# An antibody Fv against toxin YoeB

The target, bacterial toxin YoeB: MMEIKELRDDLKLYLKKHNLLKKYNKAKGLFENNPLHPSLNTEILEPKHRLIYSFRIDIQYRAIFLYIDDNEIEIIAITNHYK

The starting Fv, numbered sequentially along each chain: VH: EVQLVESGGGLVQPGGSLRLSCAASGFTLSDYQMNWVRQAPGKGLEWVGEILLVGEFETTHYAESVKGRFTISRDDSKNSLYLQMNSLKTEDTAVYYCARVLSGGPDSDNPDDNKSPWGQGTTVTVSS VL: DIVMTQTPLSLSVTPGQPASISCKSSQSLTLLFGIIVLNWVLQKPGQSPQRLIYEASNRDSGVPDRFSGSGSGTDFTLKISRVEAEDVGVYYCMQIWRGLTFGQGTKLEIK

Computed backbone of the complex, before any changes:
Amino acid sequence: MMEIKELRDDLKLYLKKHNLLKKYNKAKGLFENNPLHPSLNTEILEPKHRLIYSFRIDIQYRAIFLYIDDNEIEIIAITNHYK
Amino acid sequence: EVQLVESGGGLVQPGGSLRLSCAASGFTLSDYQMNWVRQAPGKGLEWVGEILLVGEFETTHYAESVKGRFTISRDDSKNSLYLQMNSLKTEDTAVYYCARVLSGGPDSDNPDDNKSPWGQGTTVTVSS
Amino acid sequence: DIVMTQTPLSLSVTPGQPASISCKSSQSLTLLFGIIVLNWVLQKPGQSPQRLIYEASNRDSGVPDRFSGSGSGTDFTLKISRVEAEDVGVYYCMQIWRGLTFGQGTKLEIK
């Protein structure tokens, strides 16, 4: 099982501001059960050597993450500008 | 040419402060994850911390040995990275390197974009 | 916390002979989509570190083909098929997924 580290306060505020908290929690549950769940569209971002990944929160927003260890990741950004 | 140059090292007493600088040339510093790494005399390499910008969010991480005492920052207008060191201890004595560390090889036709440079280092000595 | 363990810590080699360095990690270094986050760096005497091998087995630009890396998961190896005088220095394995963690280093010397 993959674990998502508790969100930083600035990221929680961003999710609340954009009315995304419920959608994030649903996506988190899917990710922790299966990071490759089809609805998440999990991807590695270019350039690949930065080791930065994303998964979909909804049609507009993605969570951007790094690995902490082989079973844990940290969300480092939320964006509606998919790159 | 992709290059990193550290400066600001010197002799300081325990409990003192020092600010290191790292000037980057040949690439935009804010596009990359940047690291500080140190090497105590006669010892191996030890990671100090990292800084990364994604969108509007800046992320820093630090080794437990320096957390709360050291702060990494950058000045994009000067294309420079900084390490603010406070409450210095004798065990912080080391050569300090800044580095652009990449996990993989080329993802661009430009060879300079695929380099993983380290600076030449700047020496910090903490002694009474 | 991830731990990187290198063996041996010191190696004395007759020129022209092979050398082999082992690196073991406390956790798998294979990330999602099969990316292996293990690099080898060399620090020559009086110099700063330089990348030698990336993703366990790929030589960096300008690295002679006598250097080869292998391994996956938790066990990795760097080999030099024929050691030359210019190869002296300290070799480090390192992981890159949560900041950087280095092995203890292996000092290579000429006999």

All structures and binding outcomes here were computed, and none was measured by experiment.

## The target's H49 helix and neighbouring strands

The first variant replaced Y with L at VH position 32. All told, it was predicted to bind more weakly than the starting design, which remained the incumbent. VH Y32 had rested against target H49. The leucine variant could not be placed reliably, so the value of that ring contact was only an inference.

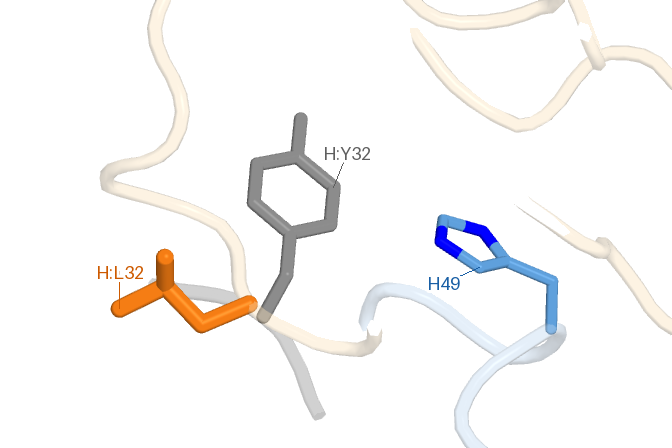
Y to L at VH position 32 beside target H49, with the old side chain gray, the new one orange and target residues blue. The close-ups each come from a single predicted structure, whose polar contacts are dashed; the text follows the consensus of the predictions, so the two can differ.

The next variant combined L to G at VH position 52 with L to V at VL position 31. In silico, affinity fell sharply. VH L52 had contacted target I52, and VL L31 target Y53 and Y67. No dependable structure emerged. Shortening both leucines probably cost hydrophobic packing, but their shares could not be separated.

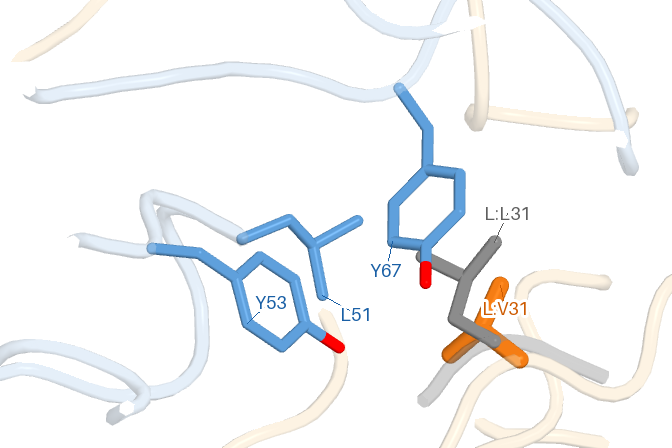
L to V at VL position 31, overlaid on the incumbent's pose, with target L51, Y53 and Y67.

With S to F at VH position 103, S to A at VL position 28 and L to D at VL position 32, predicted affinity came out far behind the incumbent's. VH S103 had hydrogen-bonded to the backbone of target H49, VL S28 had grazed target D70, and VL L32 had nestled among target L36, Y53 and Y67. Burying a carboxylate there would be costly, though the variant's binding geometry was unresolved.

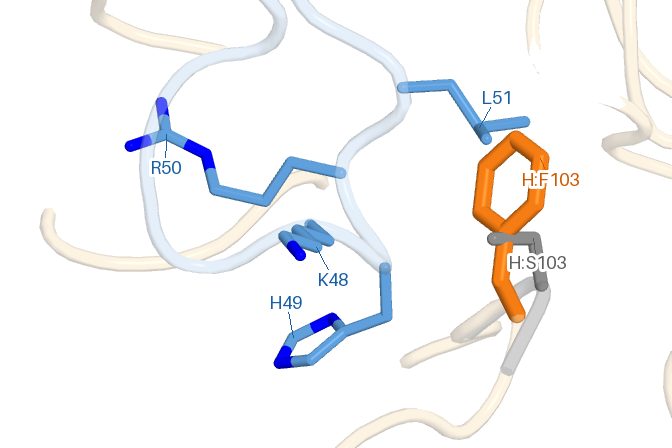
S to F at VH position 103, overlaid on the incumbent's pose, with target K48, H49, R50 and L51.

Pairing S to M at VH position 103 with S to G at VL position 28 hardly moved predicted binding, and the incumbent stayed. Methionine gave up serine's side-chain hydrogen bond but kept the backbone bond to target H49 and the packing against L51. Glycine, like serine, only brushed target D70. Neither hydroxyl appeared essential.

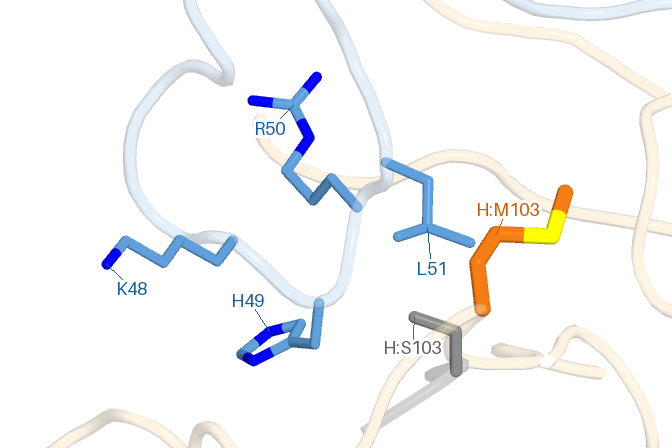
S to M at VH position 103, with target K48, H49, R50 and L51.

## Around target I44, L51 and Y67

For I to K at VL position 35 together with V to A at VL position 37, predicted binding improved, and this variant became the incumbent. Lysine lay against target I44 and L51 as isoleucine had, presumably using its long hydrocarbon stem. Alanine largely withdrew from target L51, which VL I96 now contacted. Elsewhere, VH F57 gained target I78 while VH Y32 lost target H49. Neither replacement could be credited alone.

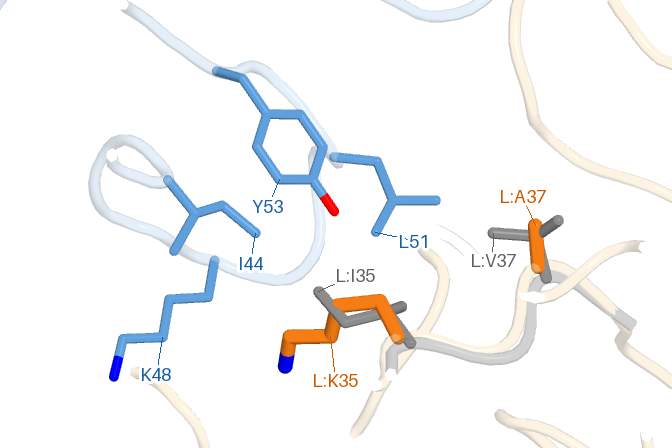
I to K at VL position 35 and V to A at VL position 37, with target I44, K48, L51 and Y53.

The verdict on L to Y at VH position 52, Q to H at VL position 27 and L to Y at VL position 31 was much poorer predicted binding. VH L52 had touched target I52, VL Q27 had hydrogen-bonded to the backbone of target D70, and VL L31 had met target L51 and Y67. The rings may have crowded these sites, but there was no trustworthy structure to confirm it.

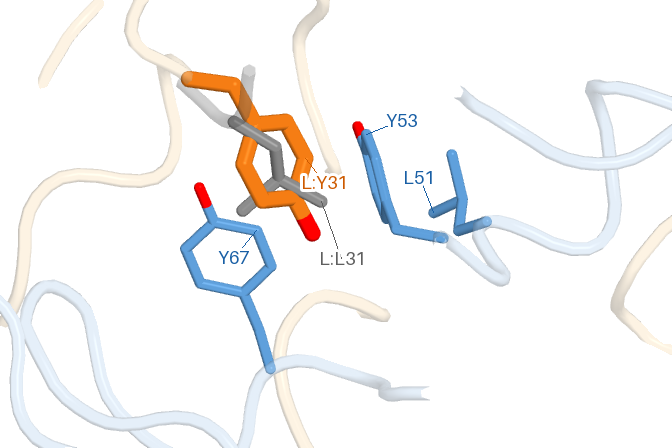
L to Y at VL position 31, overlaid on the incumbent's pose, with target L51, Y53 and Y67.

Another variant carried D to A at VH position 107, K to V at VL position 35 and W to Y at VL position 97. Overall, it was predicted to bind more strongly, and all three replacements were carried forward. Alanine removed a negative charge and contacted target H49 instead of K48. Valine only skimmed target I44 and L51. Tyrosine kept tryptophan's packing along target Y67, I68 and D69, and exchanged packing on D70 for a hydrogen bond to its backbone.

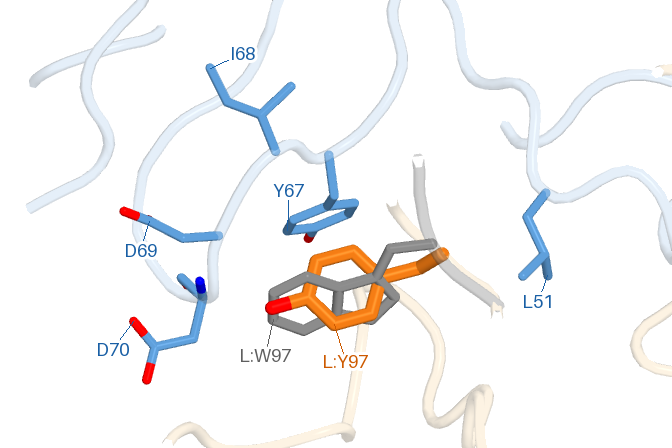
W to Y at VL position 97, with target L51 and Y67 through D70.

In silico, V to K at VL position 35 raised affinity, giving a new incumbent. The restored lysine settled against target I44 and L51, which valine had scarcely reached, so length probably mattered. This also implied that the preceding gain had come from VH position 107, VL position 97 or both.

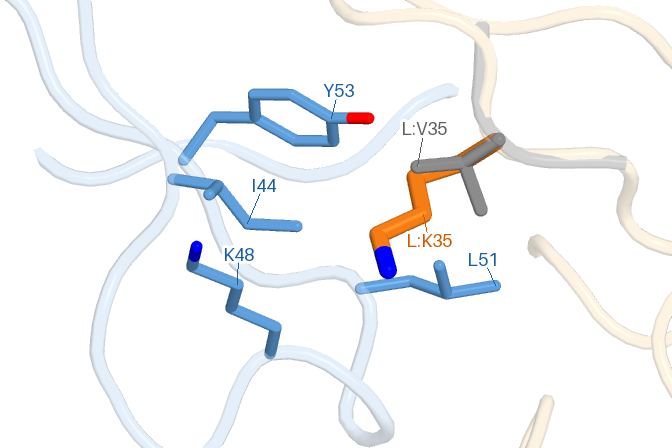
V to K at VL position 35, with target I44, K48, L51 and Y53.

With V to L at VH position 54, F to W at VL position 33 and I to R at VL position 96, computed affinity fell far short of the incumbent's. VH V54 had fitted against target I64 and A77, VL F33 against target L36, T42, E43, I44 and Y53, and VL I96 against target L51. Added bulk or buried charge could have been responsible, but the complex could not be modelled with confidence.

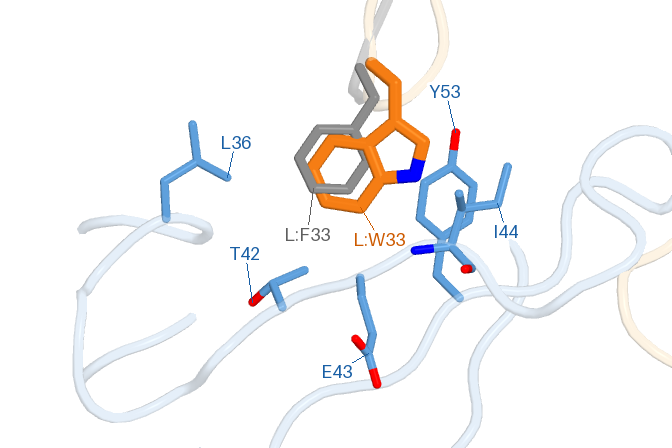
F to W at VL position 33, overlaid on the incumbent's pose, with target L36, T42, E43, I44 and Y53.

## The binder's CDR-H3 and interface phenylalanines

As for G to L at VH position 104 with A to T at VH position 107, predicted binding suffered. Where glycine had only grazed target H49, leucine contacted K48, H49 and L51. Threonine met target K48 instead of H49, and VH T59 lost its packing on target I76. The leucine's added contacts did not secure a gain, perhaps because the loop benefited from small residues.

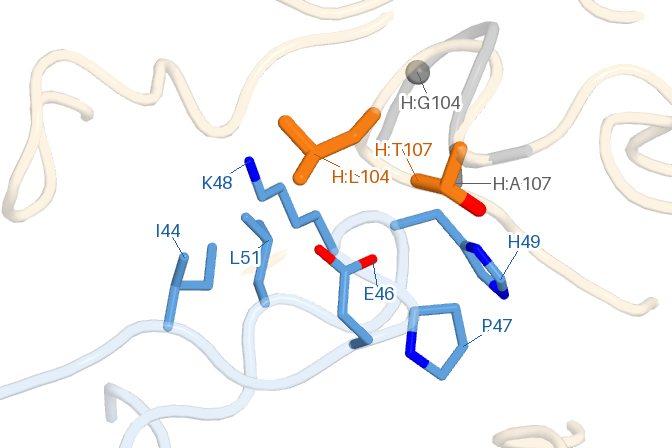
G to L at VH position 104 and A to T at VH position 107, with target I44, E46 through H49, and L51.

The result of F to H at VH position 57, A to E at VH position 107 and F to L at VL position 33 was far poorer predicted binding. VH F57 had covered target D10, L11, Y14, A77 and I78, whereas histidine offered only a hydrogen bond to R8. Glutamate bonded to the target backbone but brought its charge near target E46. Leucine lost target L36 and T42, and the whole binder shifted. Lost packing and charge repulsion were both plausible causes.

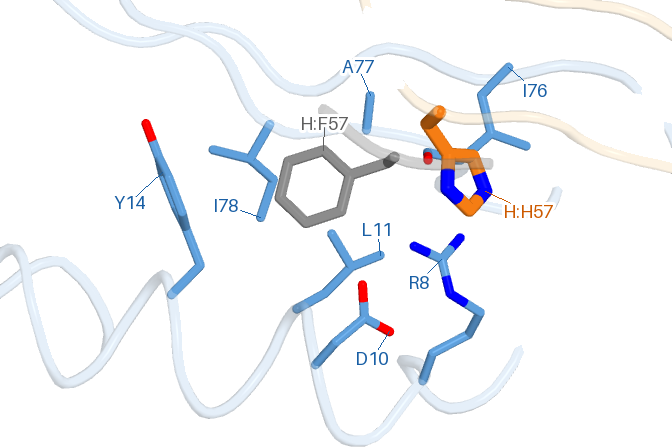
F to H at VH position 57, with target R8, D10, L11, Y14 and I76 through I78.

A further variant joined L to H at VH position 102, F to T at VL position 33 and R to V at VL position 98. Altogether, it was predicted to bind much more weakly. VH L102 had leaned on target H49, VL F33 had spanned the patch around target I44, and VL R98 had formed a salt bridge with target E74. No reliable placement was found, though threonine seemed too small to stand in for the ring.

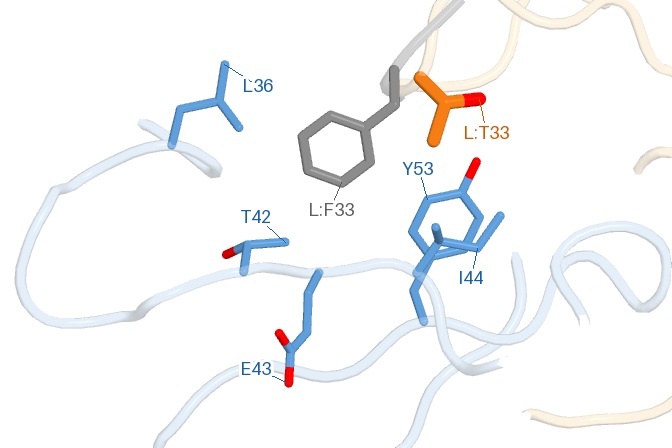
F to T at VL position 33, overlaid on the incumbent's pose, with target L36, T42, E43, I44 and Y53.

## The target's Y67 strand and its surroundings

In silico, Y to M at VL position 97 increased affinity, and the variant became the incumbent. Methionine kept the contacts with target Y67, I68 and D69 without tyrosine's hydrogen bond to D70, while VH L102 gained target R50. A flexible side chain may have followed this strand more comfortably than a rigid ring.

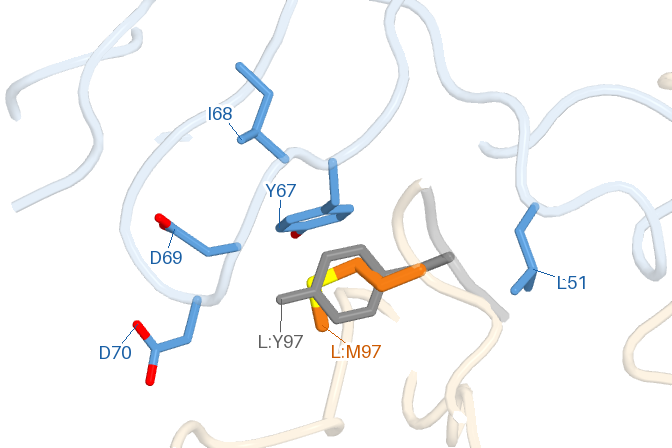
Y to M at VL position 97, with target L51 and Y67 through D70.

With L to W at VH position 52, E to D at VH position 58 and F to W at VL position 33, predicted affinity trailed the incumbent's by a wide margin. VH W52 reached beyond target I52 to L66 and I76. However, VH D58 lost the backbone hydrogen bond that glutamate had made to target R8, and VL W33 lost target E43. The larger rings may have disturbed the fit, but no single cause was isolated.

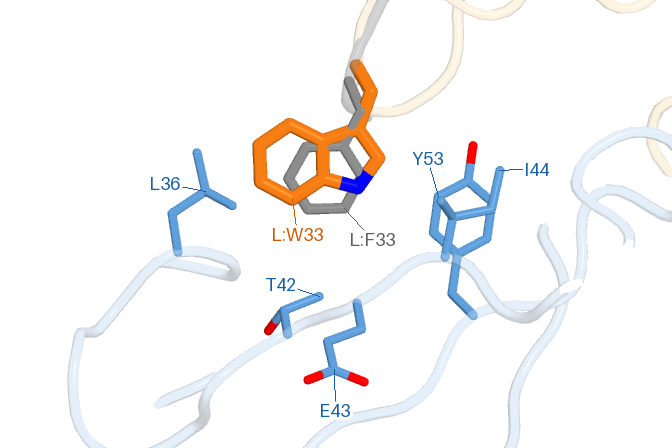
F to W at VL position 33, with target L36, T42, E43, I44 and Y53.

In the case of L to F at VL position 31, predicted binding suffered greatly. Leucine had bridged target L51, Y53 and Y67, but phenylalanine retained only Y67. Neighbouring VL L32 also lost its backbone hydrogen bond to target Y67. The site apparently required leucine's shape as well as its hydrophobicity.

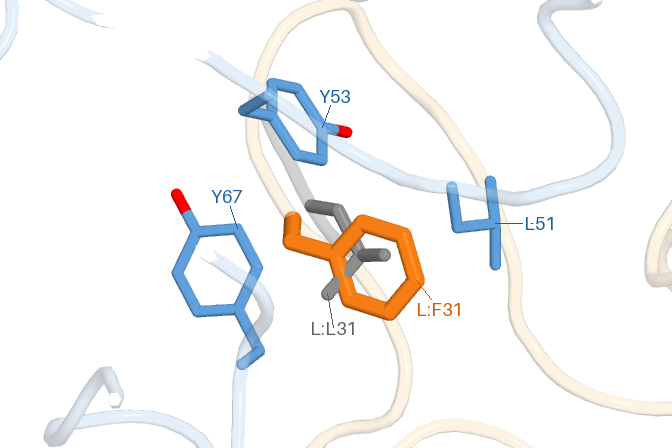
L to F at VL position 31, with target L51, Y53 and Y67.

The replacement of M to W at VL position 97 merited attention because it severely impaired predicted binding. Tryptophan touched target Y67, I68 and D69, as methionine had, and added D70. Elsewhere, VH Y32 and VH L102 both lost target R50. The local contacts did not explain the drop, although the bulky ring may have altered how the Fv sat.

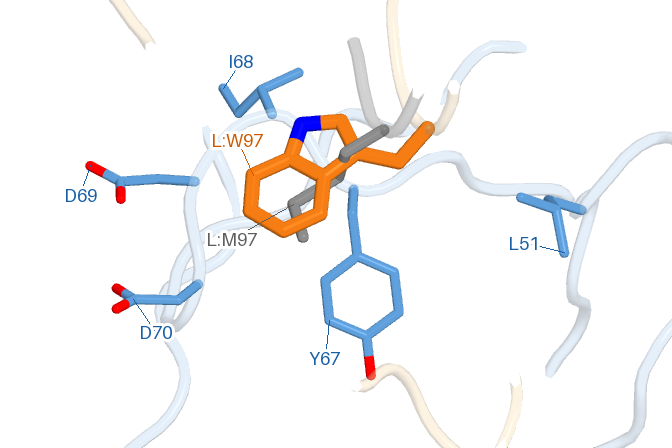
M to W at VL position 97, with target L51 and Y67 through D70.

For L to Y at VH position 52 with L to V at VL position 31, modelled binding weakened. Tyrosine left target I52 for L66 and I76, while VH T59 lost target I76 and VH H61 lost its hydrogen bond to target E74. Valine kept target Y53 and Y67 but no longer reached L51. Either change could have accounted for the decline.

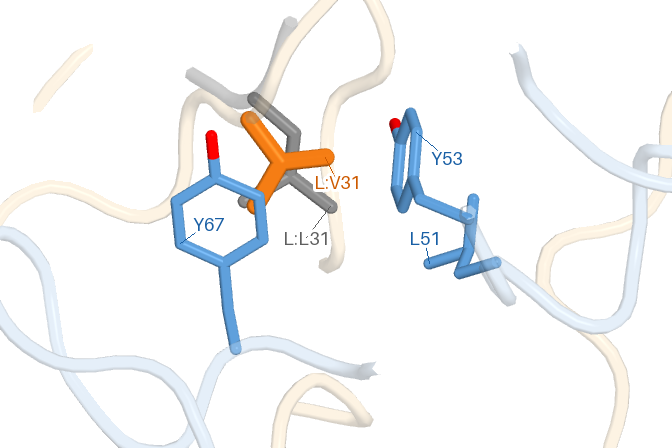
L to V at VL position 31, with target L51, Y53 and Y67.

The net effect of S to M at VH position 108, Q to L at VL position 27 and R to I at VL position 98 was much poorer predicted binding. VH position 108 made no persistent target contact either way. VL L27 lacked glutamine's hydrogen bond to the backbone of target D70 and its contact with D69. VL I98 kept target I68 and removed a like charge near target K5. The glutamine's loss was a plausible but unproven cause.

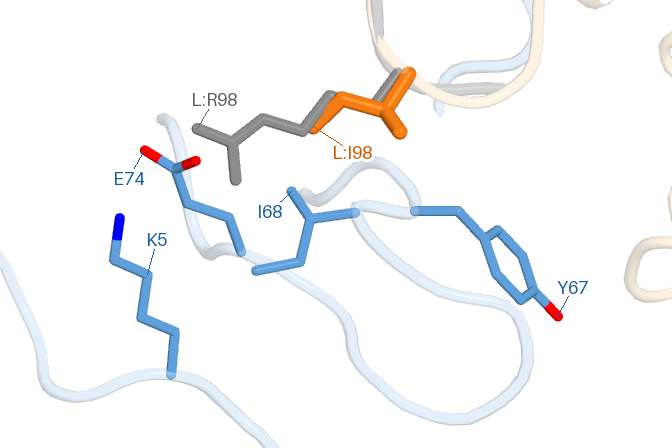
R to I at VL position 98, with target K5, Y67, I68 and E74.

## The interface as a whole

The best design carried D to A at VH position 107 and, in VL, I to K at position 35, V to A at position 37 and W to M at position 97. It was predicted to bind far better than the start, with a confidently modelled interface.

Its sequence: VH: EVQLVESGGGLVQPGGSLRLSCAASGFTLSDYQMNWVRQAPGKGLEWVGEILLVGEFETTHYAESVKGRFTISRDDSKNSLYLQMNSLKTEDTAVYYCARVLSGGPASDNPDDNKSPWGQGTTVTVSS VL: DIVMTQTPLSLSVTPGQPASISCKSSQSLTLLFGKIALNWVLQKPGQSPQRLIYEASNRDSGVPDRFSGSGSGTDFTLKISRVEAEDVGVYYCMQIMRGLTFGQGTKLEIK

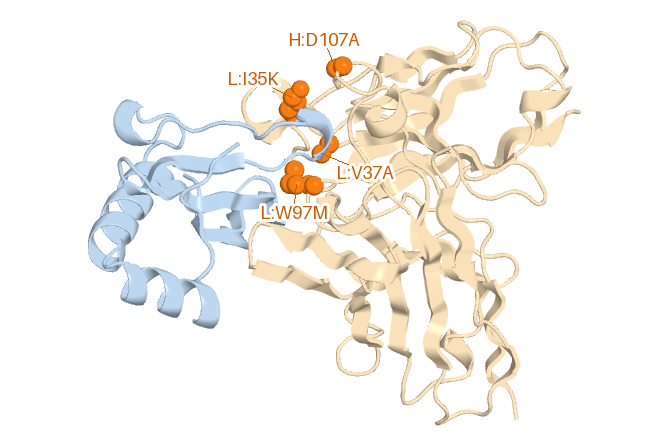
The final complex, with the target pale blue, the binder pale orange and side chains that differ from the start as orange spheres.

The predictions favoured fit over bulk. Single replacements gave the clearest preferences: leucine at VL position 31 among target L51, Y53 and Y67; long lysine over short valine at VL position 35, beside target I44 and L51; and flexible methionine over tyrosine or tryptophan at VL position 97, along target Y67 to D69. Tyrosine was also preferred to leucine at VH position 32.

Combined replacements argued more tentatively for phenylalanines at VH position 57 and VL position 33, leucines at VH position 52 and VL position 32, a hydrogen-bonding glutamine at VL position 27, and a small, neutral residue at VH position 107. The predictions generally disfavoured putting large rings into aliphatic sites, shrinking or charging the main hydrophobic contacts, and placing an acidic side chain near target E46.